# Shaping a two-helix minibinder for a bacterial ACT domain-containing protein

The target, an ACT domain-containing protein: MEDKKKRIAVTVIGKDEVGIVAKVAAALAESNINIVDINQKILGDEFFAMTLFADRMNADLSLNEITVRLKDSVKGMSLEVTVQDLEVFQYMHRV

The starting minibinder, 65 residues long: PSLREALEEARERFEEQLERAAERALRRARRQGYSPRVLRSARRELEAVIQEQVEDAGRILEEAQ

The binder lays both helices across the target's β-strands. Toward one end of the site are target Ile13, Leu43 and Phe47, bordered by acidic Glu46 and Glu80. The middle includes target Thr11, Asn39 and Thr51, and the other end offers Arg7, Phe53, Gln84 and a loop carrying Leu86.

All structures and binding changes here are computed, not measured. Each mutant is made from the best design so far and compared with it.

## The middle of the sheet and target Gln84

Binder Gln17, in the first helix, rests against target Gln84. So, Gln17Asn: good idea or bad idea for binding?

Prediction: Good idea. Modelled affinity rises, and the replacement is kept. Asn17 still lies against target Gln84 and now hydrogen-bonds to it, as does the backbone of binder Phe14. Binder Gln53 also switches its hydrogen bond from target Thr51 to Thr11. The shorter side chain may let the helices settle differently, so the gain need not come from any one bond.

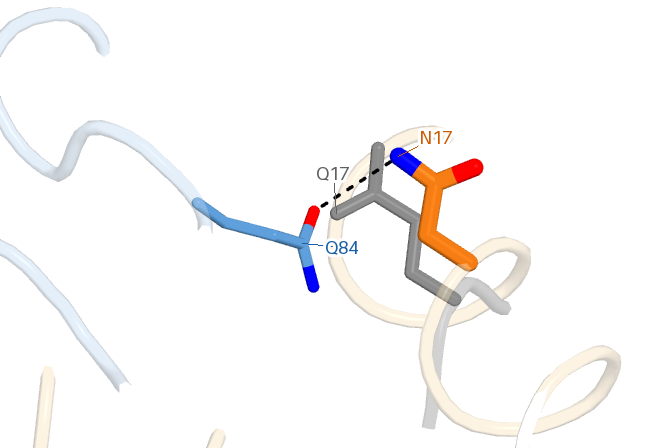
Gln17Asn beside target Gln84, with the old side chain gray, the new one orange and the target's residues blue. Here and below, any dashes link polar atoms that lie close in one sampled model; only those that persist from model to model count as bonds in the text.

Now put an aromatic ring where binder Asn17 bonds to target Gln84. With Asn17Tyr, is binding tightened or loosened?

Prediction: Greatly loosened, by the look of it, so Asn17 stays. The mutant cannot be placed reliably on the target, which leaves no contacts to interpret. A broad, rigid ring may simply not fit here.

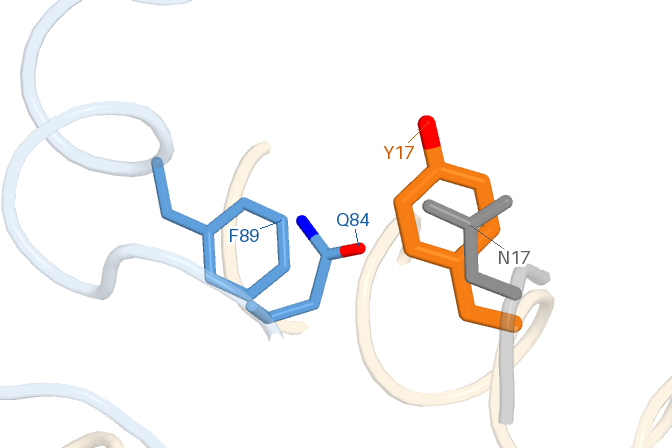
Asn17Tyr with target Gln84 and Phe89.

In the second helix, binder Gln53 hydrogen-bonds to target Thr11 and touches Thr51 and Phe53. Is Gln53Trp a tighter or a looser binder than the best design so far?

Prediction: Tighter, and it is carried forward. Trp53 spreads across target Asn39, Ala49, Met50 and Thr51, while binder Asp56 no longer sits close to the like charge of target Asp37. Covering this stretch of sheet with a large nonpolar side chain seems to be worth more than the hydrogen bond given up.

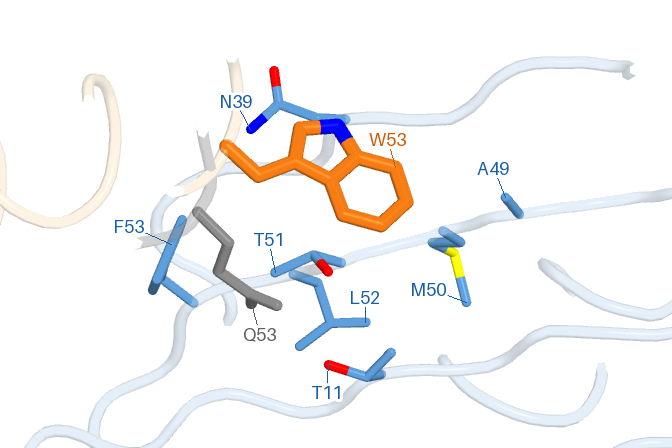
Gln53Trp with target Thr11, Asn39 and Ala49 through Phe53.

## The edges of the site and target Phe47

Binder Val38, early in the second helix, only grazes target Glu46. Could Val38Arg cost the binder some of its grip?

Prediction: No, the computed grip tightens, and Arg38 is kept. It lies against target Glu46 and forms a salt bridge with it. That pairing is tempting to credit, but the benefit may instead come from putting a polar residue in place of a nonpolar one at the rim.

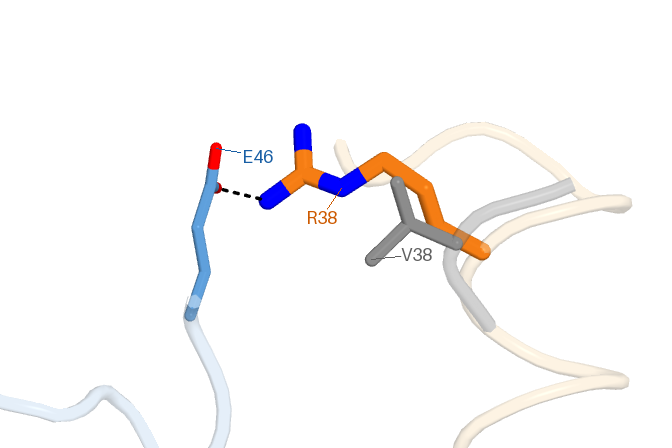
Val38Arg beside target Glu46.

Binder Ala10 has no consistent contact with the target at this stage. Is Ala10Ile a good move or a bad one?

Prediction: Neither, really. Expected binding holds steady, and Ala10 stays. Isoleucine reaches target Leu86, Val88 and Tyr91, but binder Asn17 loses its packing against target Gln84, and binder Arg24 its salt bridge to target Glu80. The gains and losses may cancel.

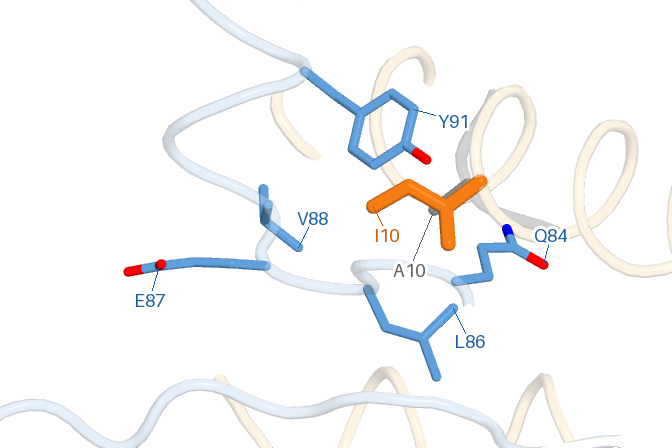
Ala10Ile with target Gln84, Leu86, Val88 and Tyr91.

Binder Ala22 just brushes target Ile13. Does Ala22Trp tighten binding or loosen it?

Prediction: Seemingly neither, so alanine remains. The ring meets target Ile13, Leu43 and Phe47, yet binder Leu46 loses touch with Ile13 and Phe47 of that same patch. Tryptophan appears mostly to take over surface that was already covered.

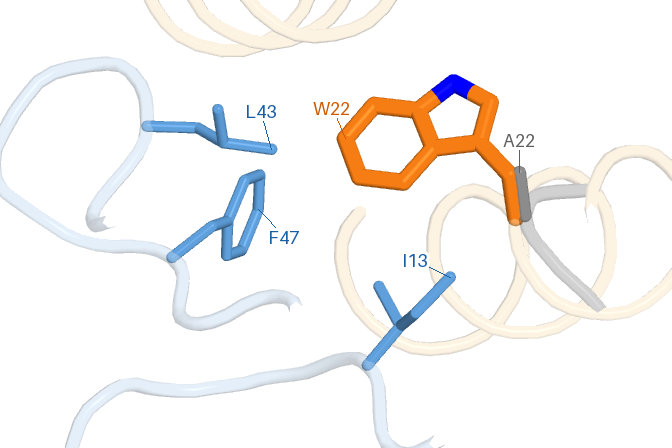
Ala22Trp with target Ile13, Leu43 and Phe47.

Consider binder Leu46 itself, nestled against target Ile13, Leu43 and Phe47. Relative to the best design so far, is Leu46Val tighter or looser?

Prediction: Looser, and leucine is retained. Valine still meets target Leu43 and Phe47 but falls short of Ile13. Its shorter reach probably leaves the hydrophobic patch less well filled, and branching next to the backbone also tends to suit a helix less well.

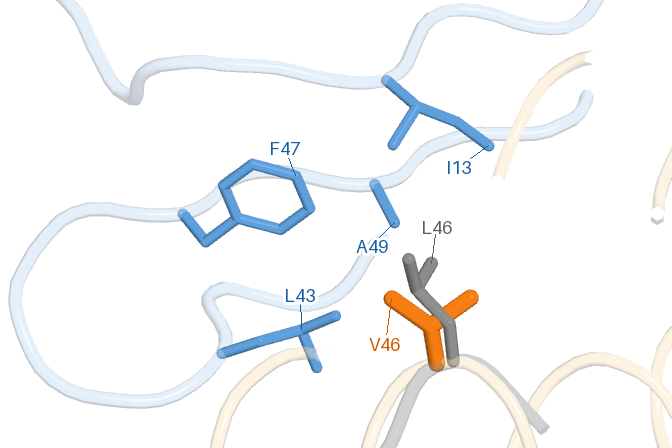
Leu46Val with target Ile13, Leu43, Phe47 and Ala49.

One helical turn away, binder Ala42 sits against target Phe47. Might Ala42Ile weaken the binder's hold?

Prediction: No, the modelled hold strengthens, and Ile42 joins the design. Its partner is still target Phe47, so no new contact explains the gain. A larger nonpolar side chain plausibly buries more of the same ring.

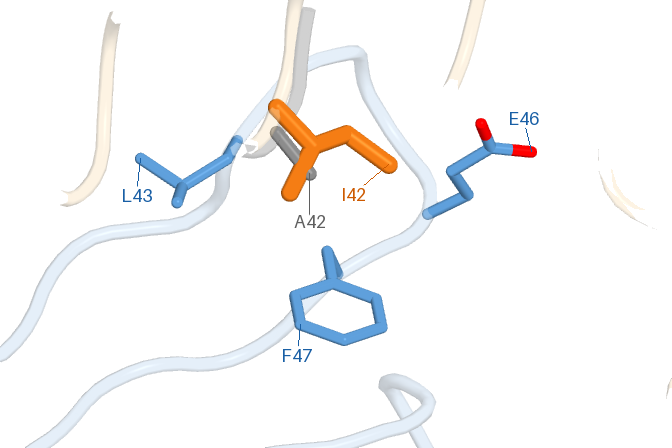
Ala42Ile with target Leu43, Glu46 and Phe47.

## Across the face of the sheet

Back in the middle, binder Trp53 covers target Asn39, Ala49, Met50 and Thr51. What about Trp53Met: good or bad for binding?

Prediction: Neither. Computed affinity is about level, and Trp53 stays. Methionine touches the same target residues, which suggests that the position needs nonpolar bulk and reach more than an aromatic ring as such.

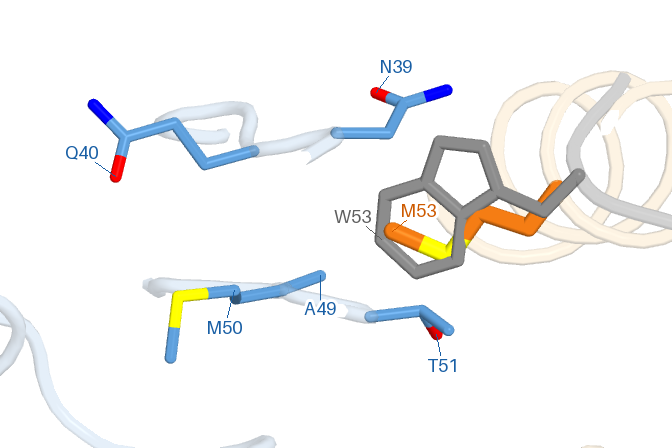
Trp53Met with target Asn39, Gln40, Ala49, Met50 and Thr51.

Binder Asn17 still touches target Gln84 and hydrogen-bonds to it. With Asn17Arg, does the interface tighten or loosen?

Prediction: Apparently neither, and Asn17 remains. Arginine leans on target Gln84 without the hydrogen bond, so that bond looks dispensable. Length alone cannot explain the tyrosine result either. Perhaps a flexible chain can bend into space that a ring cannot use.

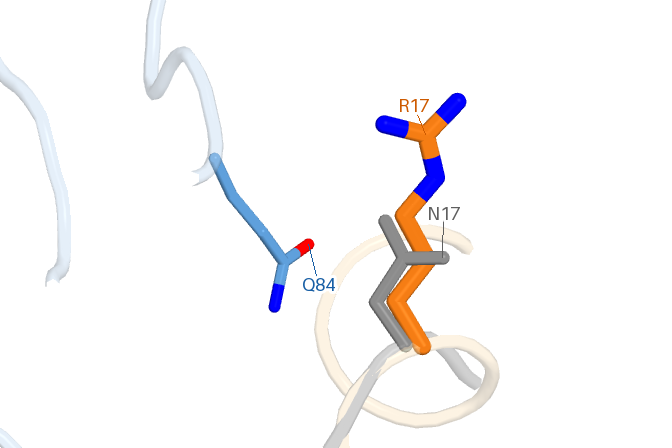
Asn17Arg beside target Gln84.

Binder Glu45, although charged, lies against nonpolar target Leu43. Does Glu45Val bind more tightly or more loosely than the best design so far?

Prediction: More loosely, so Glu45 is retained. Valine also touches target Leu43, and the local contacts do not explain the drop. Farther off, binder Phe14 loses target Phe53 and binder Trp53 loses target Asn39. Valine's weaker preference for helices, or a small shift of the whole binder, could be responsible.

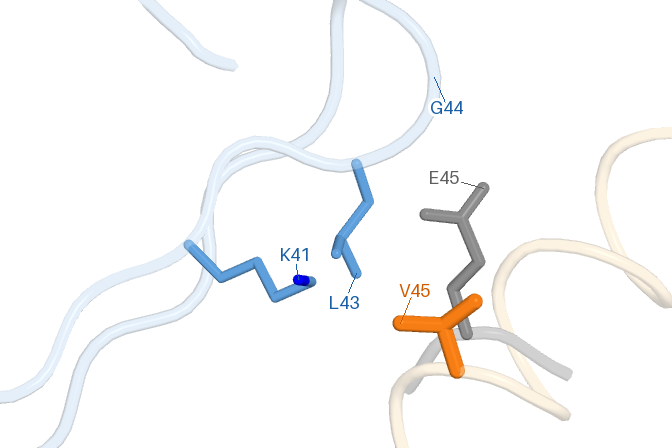
Glu45Val with target Lys41, Leu43 and Gly44.

## The flanks, from target Glu46 to Arg7 and the loop

Binder Arg38 pairs its charge with target Glu46. Could Arg38Thr give away some grip?

Prediction: No, the expected grip stays much as before, and the design keeps Arg38. Threonine hardly reaches target Glu46 and makes no salt bridge. Since it resembles valine in shape but carries a hydroxyl, polarity may matter more here than charge.

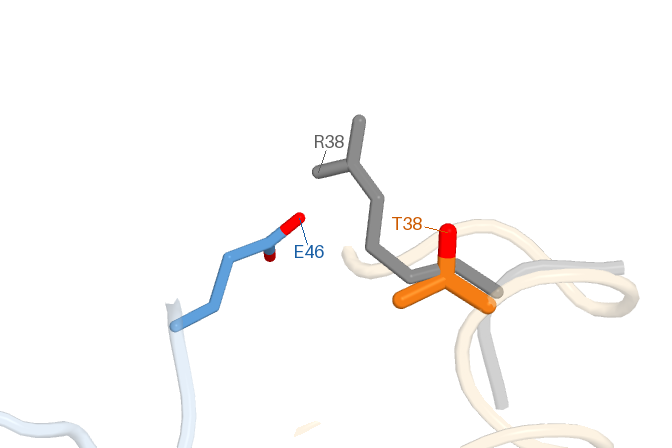
Arg38Thr beside target Glu46.

Binder Ala57 sets its methyl group against target Phe53. Is Ala57Val a good idea or a bad one?

Prediction: A good one. Modelled affinity rises, and Val57 is carried forward. It too rests on target Phe53, while binder Ile60, Glu63 and Ala64 gain a backbone hydrogen bond, a salt bridge and a packing contact, respectively, with target Arg7. The added bulk may both cover the ring better and reseat the end of the helix.

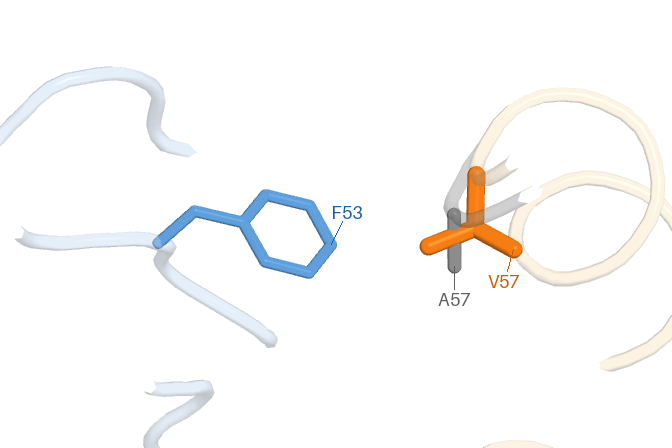
Ala57Val beside target Phe53.

In this updated design, binder Arg38 still forms its salt bridge with target Glu46. Is binding tightened or loosened by Arg38Ser?

Prediction: Neither, it seems, and Arg38 stays. Serine scarcely contacts target Glu46. As with threonine, a small polar side chain appears to serve about as well as the salt bridge.

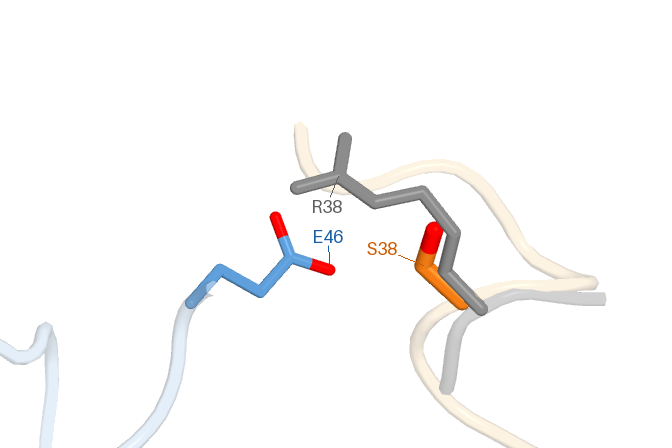
Arg38Ser beside target Glu46.

Binder Ile60 touches target Arg7, Asp37 and Phe53, and its backbone hydrogen-bonds to that arginine. Next to the best design so far, is Ile60Gln tighter or looser?

Prediction: Neither; computed affinity roughly matches, and Ile60 remains. Glutamine hydrogen-bonds to target Arg7 and Asp37 while still touching Phe53. Where charged and aromatic surfaces meet, polar bonding and nonpolar packing may be an even trade.

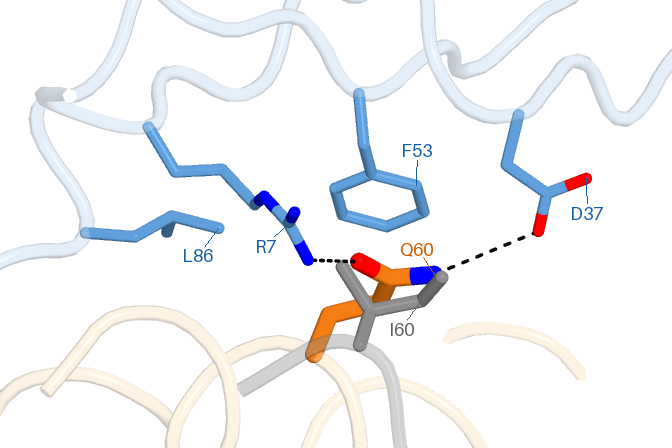
Ile60Gln with target Arg7, Asp37, Phe53 and Leu86.

Binder Ala22 still makes only glancing contact with target Ile13. Would Ala22Gln cost the binder any of its hold?

Prediction: No, the modelled hold is about the same, and alanine stays. Glutamine also only skims target Ile13, so its extra length seems to find nothing useful to engage.

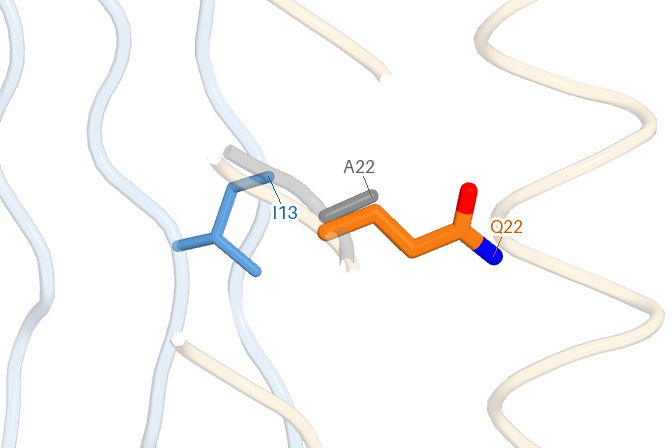
Ala22Gln beside target Ile13.

At the binder's amino terminus, Pro1 rests against target Tyr91. Is Pro1Met good or bad for binding?

Prediction: Neither, really. Expected binding holds steady, and Pro1 is retained. Methionine gives up target Tyr91 and merely brushes Phe89, suggesting that this terminal contact contributes little.

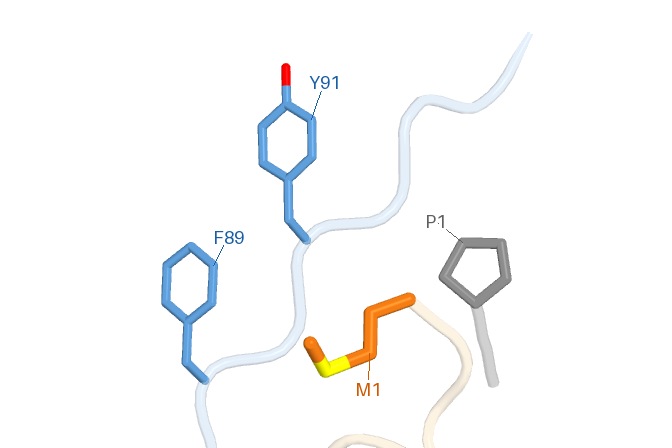
Pro1Met with target Phe89 and Tyr91.

## The whole interface

The best design overall combines Gln17Asn, Val38Arg, Ala42Ile, Gln53Trp and Ala57Val. It is predicted to bind far better than the starting design, and its interface is modelled with confidence.

Its sequence: PSLREALEEARERFEENLERAAERALRRARRQGYSPRRLRSIRRELEAVIQEWVEDVGRILEEAQ

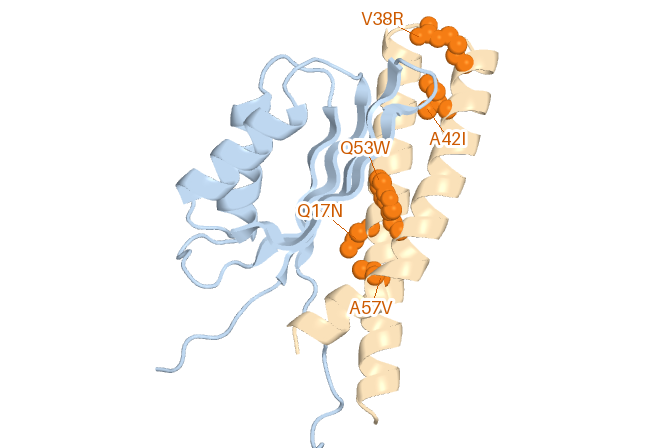
The final complex, with the target pale blue, the binder pale orange and the side chains that differ from the start as orange spheres.

What, then, does this target want? The predictions favor nonpolar side chains along the binder's second helix, sized to cover the sheet: isoleucine at 42 against target Phe47, leucine at 46 reaching target Ile13 and Leu43, tryptophan or methionine at 53 over target Ala49 to Thr51, and valine at 57 against target Phe53. On the first helix, binder Phe14 and Leu18 add packing, and Arg24 and Arg28 pair with target Glu80, though no mutant tests them.

At binder position 17, beside target Gln84, the predictions favor asparagine, with arginine doing about as well. At 38 they favor a polar residue, charged or not, and at 60 they accept isoleucine or glutamine. The replacements tried at binder positions 1, 10 and 22 bring no predicted gain, even where they add contacts.

The choices to avoid in the binder are tyrosine at 17 above all, and valine at 45 or 46. Valine helps at 57, where it adds bulk, so what the predictions seem to reward is a side chain that fits its particular patch, more than hydrophobicity alone.